Designing a minibinder against AmsE

The target is amylovoran biosynthesis protein AmsE from Bacteroidia.

Target sequence: MKYSVLLSVYKKEQPVFFQQSLDSIFNQTLLPDEIVLVKDGPLTDDLERIIANFSIQFSRLKIITLSINQGLGKALNEGLSHCTFELVARMDTDDIAKRNRFEKQIDVFQKMPEVDVVGAWVDEFEDNCNNVISTRRLPEHHKDIYKFAQMRNPINHPVVMFRKSAVLAAGGYRHFPLLEDYYLWVRMLNTGAKFYNIQESLLYFRFSTAMLKRRGGWTYAVNELKFHCEMWKMHFISLGVLVKSTPIHFVIRLLPNYLRLVFYRKFLRD

Starting binder: DDDDFDFDDIDLSKEELLILLIIMMASFVKFVRNGGSDDFDEDDPESGYKGEYYESDSDEDFEIMLLVMIMLLILILEKQ

Computed backbone of the complex, before any changes:
């Protein structure tokens, strides 16, 4: 089965990270048939140099240029319209794909032709990929993914491979701050798309302390509550689920990390 | 690891829900005292990328506080 790799790069990307990401694609056991790279606004000279060198090494590179930064969702929608193949592997420009990632994801599509979205786990690392600080694990099968999606993001976006037609049938990426990927998954689940998560880590996800700060506080909790309300409006979750789970989830997002751990030990790890 | 918190089997007592209500109210007061922003904001968020930051619509914050308070009170009243 043939597949496209889709990336979007913007001016703030670190050249060393971008080089490592491209190298990880080039070193795959099953090479992509196409790479679609969106330049999301003007880039630095160093990033342009890396792209120029990569285009010499990989002849099936498509470069799509946006004159101004549009944001990841709009950039990915533009890139999707230029993907030749039905299967699309998505990748951030600062992560490192494990050597057999694409081969394993393609194998799932071959063995399970009803599946539209294939995710996996990711190893979160700091500094270099030998320093894995955590692994983000997700449920394997569609029924468990559907239940999980009612209150938590069911797919690691940086390691996803999906059917382009299934994404387009759900309307593609649509704006929802910080939750655009989760919003896509919910819309796809509502259109009847089938999901599977490979039960191993297939990507090293680059992690920073700034990302922790953005996932907490009043502003993030409000955004997440608005998203829960949207899921209720879409009939993805019931009113009972909304009223029971949302306020508890909201307040726990406001806790500092040490109080959150105390909460976990007292109420969930009996 | 905190991102993997599972709410499926959580069942809080009346006292625990009251503690959450107090925490929510204190967090809202702190947020208002900070001029309607969190303690640490980035000035130039770029949508969807890892460096992205979300800005709150401050006109809705009071309404959201009331909504969460009402939902918590409903849950407290169910614990008879």
């Amino acid at each position: 089965m043939k597949y496209s790799v889709l990336l979007s790069v913007y001016k703030k990307e670190q050249p060393v990270f971008f080089q490592q990401s491209l190298d990880s694609i080039f070193n795959q056991t099953l090479l992509p048939d196409e790479i679609v790279l969106v330049k999301d606004g003007p880039l630095t000279d160093d990033l342009e140099r890396i792209i120029a060198n990569f285009s010499i090494q990989f002849s099936r590179l498509k470069i799509i240029t946006l004159s101004i930064n549009q944001g990841l969702g709009k950039a990915l929608n533009e890139g999707l319209s230029h993907c030749t193949f039905e299967l699309v592997a998505r990748m951030d420009t600062d992560d490192i794909a494990k050597r057999n990632r694409f081969e394993k994801q393609i194998d799932v599509f071959q063995k399970m032709p009803e599946v539209d979205v294939v995710g996996a786990w990711v190893d979160e690392f700091e500094d270099n990929c030998n320093n894995v600080i955590s692994t983000r694990r997700l449920p394997e099968h569609h029924k468990d993914i559907y239940k999980f999606a009612q209150m938590r993001n069911p797919i690691n976006h940086p390691v996803v491979m999906f059917r382009k037609s299934a994404v387009l049938a759900a309307g593609g990426y649509r704006h929802f701050p910080l939750l655009e990927d989760y919003y896509l998954w919910v819309r796809m689940l509502n259109t009847g798309a089938k999901f599977y998560n490979i039960q191993e880590s297939l990507l090293y996800f680059r992690f920073s302390t700034a990302m922790l700060k953005r996932r907490g506080g009043w502003t993030y909790a409000v955004n997440e509550l608005k998203f829960h309300c949207e899921m209720w409006k879409m009939h993805f979750i019931s009113l009972g689920v909304l009223v029971k789970s949302t306020p508890i989830h909201f307040v726990i997002r406001l806790l500092p990390n040490y109080l959150r751990l105390v909460f976990y030990r007292k109420f969930l790890r009996d | 690891d905190d991102d993997d918190f599972d709410f499926d089997d959580i069942d809080l007592s009346k006292e625990e829900l009251l503690i959450l209500l107090i925490i929510m109210m204190a967090s809202f007061v702190k947020f208002v005292r900070n001029g309607g922003s969190d303690d640490f904001d980035e000035d130039d968020p770029e949508s969807g990328y890892k460096g992205e930051y979300y800005e709150s619509d401050s006109d809705e914050d009071f309404e959201i506080m009331l909504l969460v308070m009402i939902m918590l009170l409903i849950l407290i009243l169910e614990k008879q």

All structures and outcomes here are computed predictions, not experimental measurements.

1. Q: Binder G48, in helix 2, only grazes target L72. How does G48E compare with the starting design? A: It ranks better and becomes the incumbent. E48 rests against target Y10, plausibly supplying surface that glycine lacks, although nearby binder residues lose contacts with target Y10, K12 and L72.

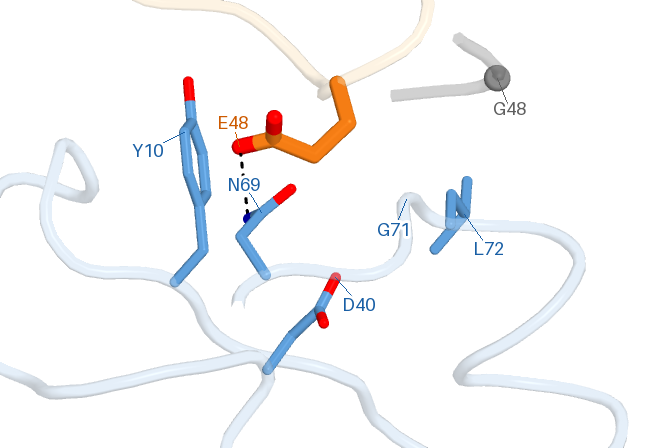
G48E near target Y10, N69 and L72, with the old side chain gray, the new one orange and target residues blue. Here and below, any dashes link polar atoms that lie close in one sampled model; some don't hold up in repeat predictions, and the text doesn't count them.

2. Q: Binder F31, in helix 1, lies against target W218, loop residue Y54 meets target T219, and S47 has no consistent partner. What does F31I+S47F+Y54T do? A: The mutant ranks far worse, and the incumbent stays. No reliable pose emerges, so the cost of removing rings near W218 and T219 is only a guess.

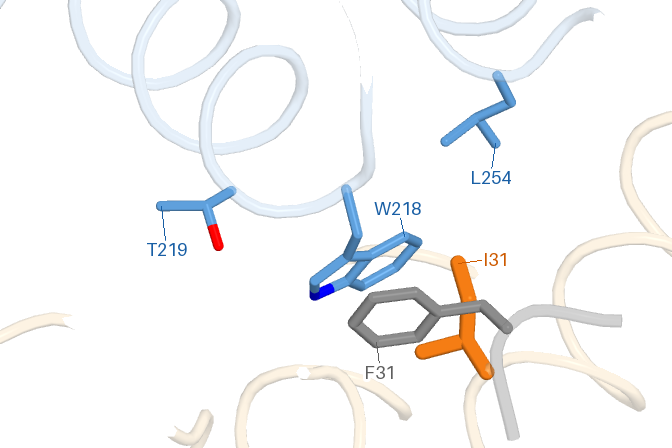
F31I beside target W218, T219 and L254.

3. Q: Binder loop residue L12 touches target I248 and F267, while V68, in helix 3, sits on target P247 and F250. How does L12F+V68A fare? A: It ranks worse and is dropped. Its placement is uncertain, though alanine may be too small for that hydrophobic patch.

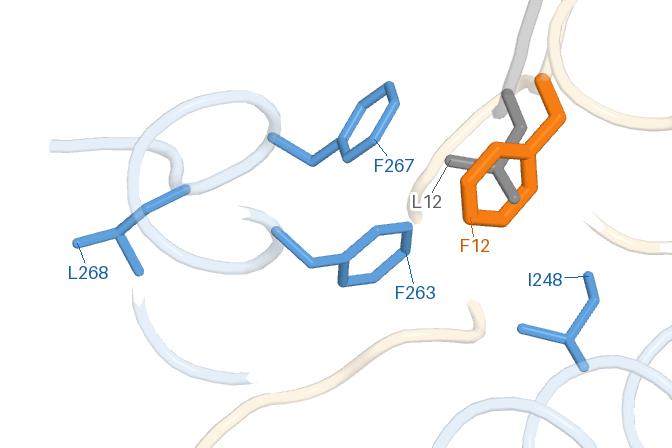
L12F near target I248, F263 and F267.

4. Q: Binder D44 forms a salt bridge with target R214, E48 touches target Y10, and Y49 touches target L72. What follows from D44W+E48R+Y49I? A: This mutant ranks far worse and is discarded. Removing acids that could pair with basic target residues may hurt, but no dependable pose is available to confirm it.

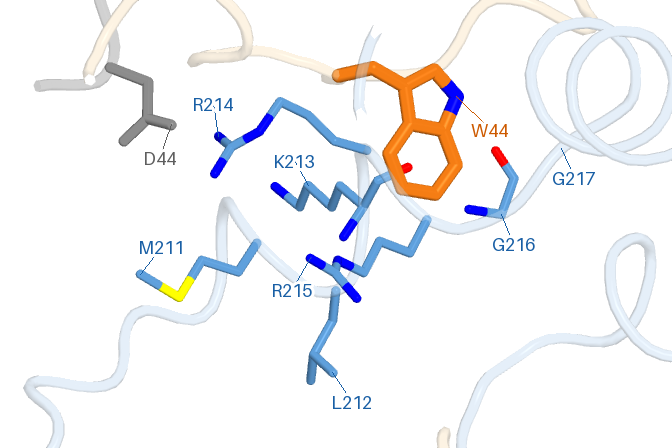
D44W near target K213, R214 and R215.

5. Q: In the binder's N-terminal loop, D2 lacks a stable contact, F7 meets target H249, and D8 meets target K147. Where does D2F+F7W+D8A rank? A: Better, so all three changes carry forward. F2 reaches target L261 and Y264, W7 spreads across H249, I252, F263 and Y264, and A8 touches S245. Wider coverage of a largely hydrophobic surface probably outweighs the contacts binder F5 gives up, though no change is tested alone.

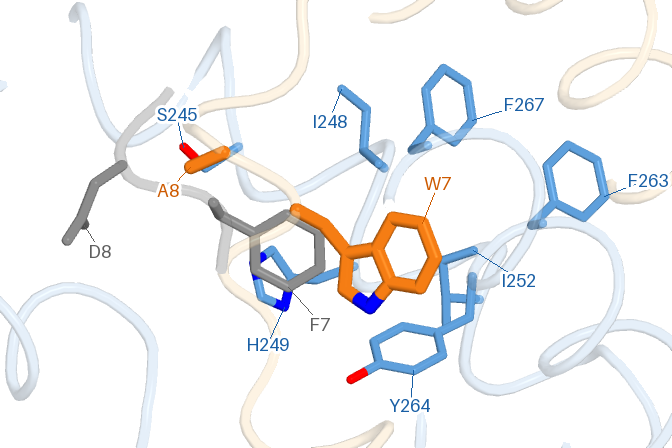
F7W and D8A with target S245, H249, I252, F263 and Y264.

6. Q: In binder helix 1, L20 contacts target I248 and V251, and F28 contacts target W218. What is the effect of L20M+F28Y? A: The pair ranks better and joins the incumbent. M20 keeps leucine's partners and adds target I252, while Y28 stays on W218. Methionine's flexible reach may help, but its share cannot be separated from tyrosine's.

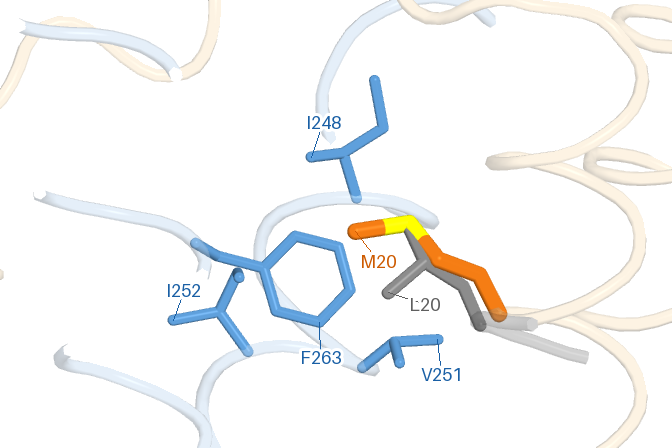
L20M among target I248, V251 and I252.

7. Q: Binder D1 skims target Y264, and loop residue F40 leans on target R214. How does D1S+F40W compare? A: It ranks about the same, leaving the incumbent in place. S1 still only skims Y264, and W40 shifts to target K213 and G216, apparently trading one contact for something equivalent.

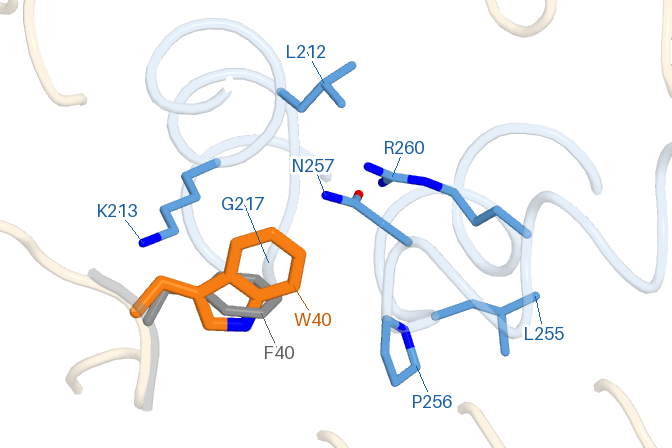
F40W near target L212, K213 and G217.

8. Q: Binder D1 and K50 brush target Y264 and L72 respectively, and D41 has no regular partner. What happens with D1S+D41E+K50Y? A: The ranking hardly moves, and nothing is kept. S1 has no lasting contact, E41 forms a salt bridge with target K213, and Y50 meets target L178. These new contacts do not explain the tie.

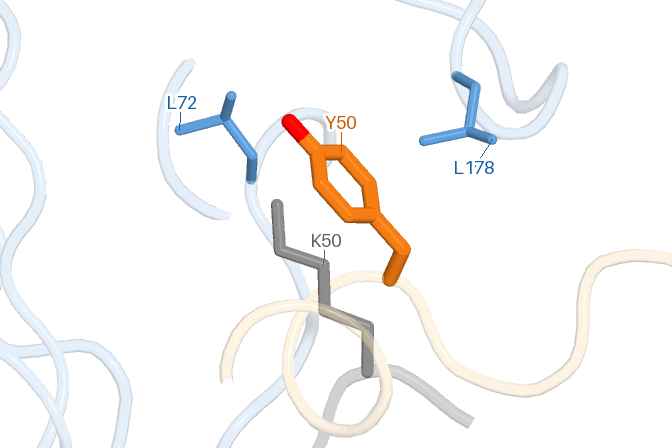
K50Y with target L72 and L178.

9. Q: Binder F31 covers target W218 and T219, and D61, in helix 3, hydrogen-bonds to W218. How does F31V+D61S perform? A: It ranks far worse and is set aside. Both smaller residues still touch W218, but the hydrogen bond and the T219 contact vanish, and binder M24 loses W218 and L254. The enclosure around the target's tryptophan seems to loosen.

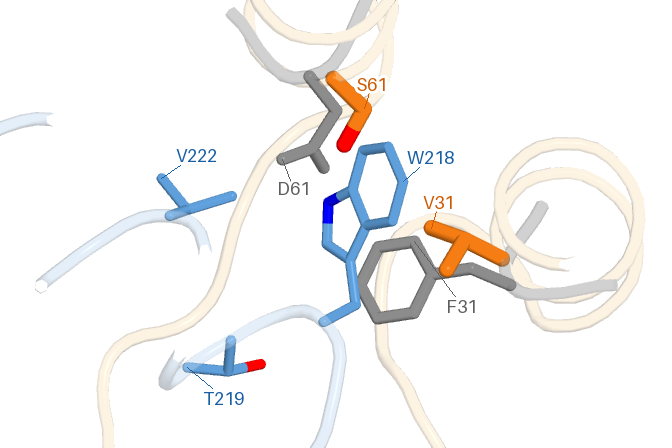
F31V and D61S around target W218, T219 and V222.

10. Q: Binder D3 makes salt bridges with target R215 and R253, F31 covers W218 and T219, and V68 rests on P247 and F250. What comes of D3S+F31Y+V68A? A: The mutant ranks far worse, so the incumbent holds. S3 loses the salt bridges, Y31 loses T219, and A68 loses P247; binder D4 also releases target R136. Weaker charge pairing and thinner packing could both contribute.

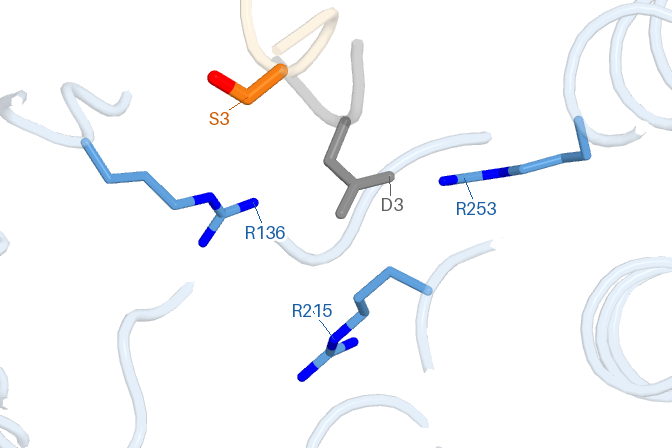
D3S near target R136, R215 and R253.

11. Q: Binder F2 lies on target R260 and Y264, D6 pairs with target R152, and D61 hydrogen-bonds to W218. How does F2I+D6M+D61G rank? A: Far worse, and none of it carries forward. I2 exchanges Y264 for L261, M6 touches F148 and R152 without a salt bridge, and G61 scarcely reaches W218. As in mutant 9, the missing hydrogen bond is a suspect, but other changes accompany it.

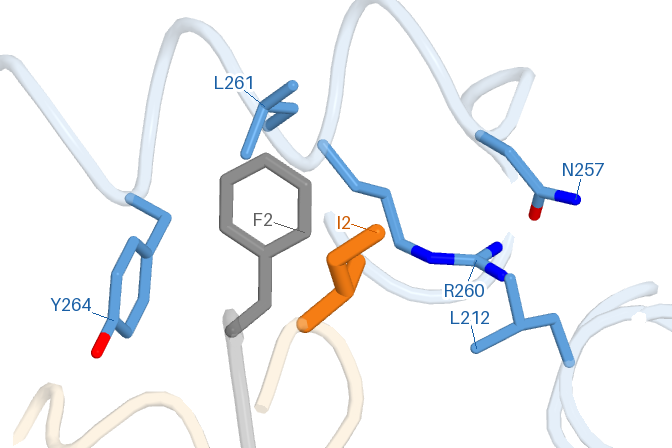
F2I near target R260, L261 and Y264.

12. Q: Binder L12 contacts target I248 and F267; in helix 2, Y49 meets target Y10 and K50 grazes target L72. What does L12W+Y49K+K50Y bring? A: It ranks better and takes over as incumbent. W12 retains only I248. K49 keeps Y10 and gains a backbone hydrogen bond with target L72, against which Y50 now settles, while binder E48 gains a salt bridge with target K11. Helix 2 may be better seated, though K50Y brought no evident gain in mutant 8's combination.

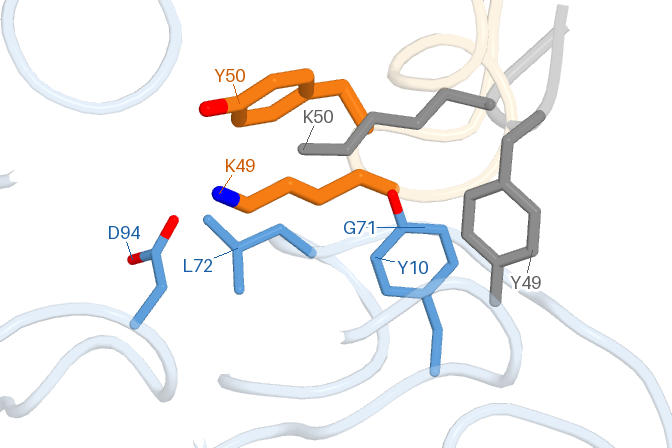
Y49K and K50Y beside target Y10, G71 and L72.

13. Q: Binder D1 now sits close to target E124, another acid. What does D1S do alone? A: It ranks level with the incumbent and is not adopted. S1 lightly touches target R136 and Y264. Any repulsion at this chain end appears to matter little.

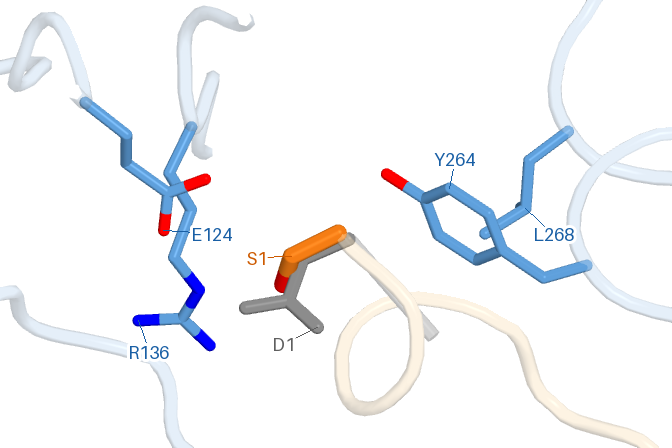
D1S with target E124, R136 and Y264.

14. Q: Binder D1 remains near target E124, and F40 now has no consistent contact. How does D1S+F40W fare in this setting? A: The ranking is essentially unchanged, and the incumbent stays. S1 touches target Y264, while W40 lies along K213, R214 and G216 and hydrogen-bonds to the K213 backbone. The added contacts bring no clear benefit, for reasons the structure leaves open.

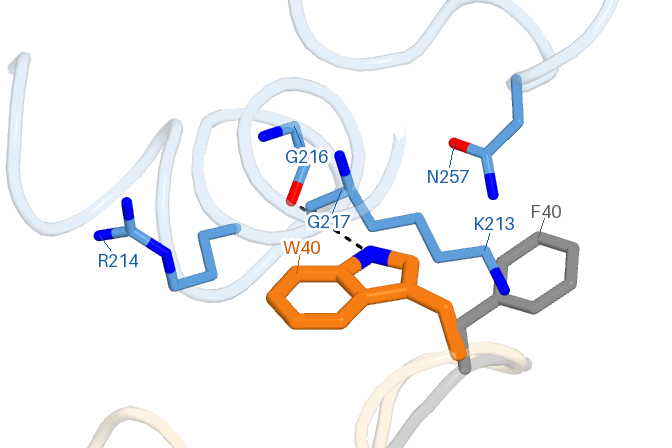
F40W beside target K213, R214 and G216.

The best design is mutant 12, carrying D2F+F7W+D8A+L12W+L20M+F28Y+G48E+Y49K+K50Y. It ranks far better than the start, and its interface is confidently predicted.

Final binder: DFDDFDWADIDWSKEELLIMLIIMMASYVKFVRNGGSDDFDEDDPESEKYGEYYESDSDEDFEIMLLVMIMLLILILEKQ

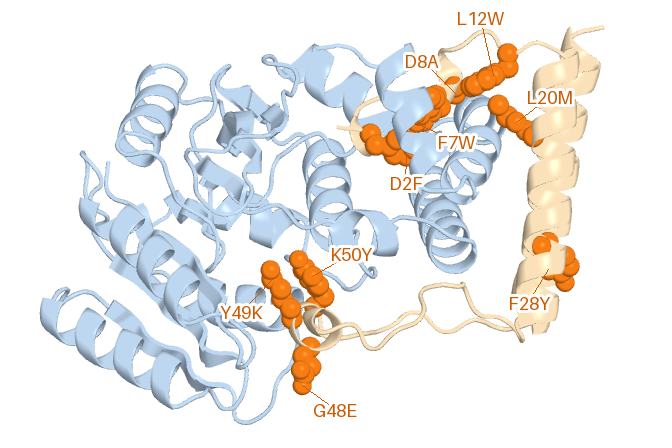
The final complex, with the target pale blue, the binder pale orange and side chains that differ from the start as orange spheres.

The predictions favor broad hydrophobic coverage of the target's helical surface from P247 to F267, with aromatics at binder positions 2, 7 and 12 and aliphatic or methionine side chains at 20, 24, 64 and 68. Target W218 is a hub, surrounded by binder M24, Y28, F31 and M65 and hydrogen-bonded by D38 and D61.

They also favor acids facing basic target residues: binder D3 at R253, D4 at R136, D44 at R214, E48 at K11 and K12, and E60 at K226. Binder K49 and Y50 suit the area around target Y10 and L72, whereas the changes tried at 1, 40 and 41 offer little.

Avoid replacing binder F31, shrinking D61 or V68, or removing the acids at 3, 44 and 48. Every mutant that does so ranks worse, although each carries several changes, so individual blame remains an inference.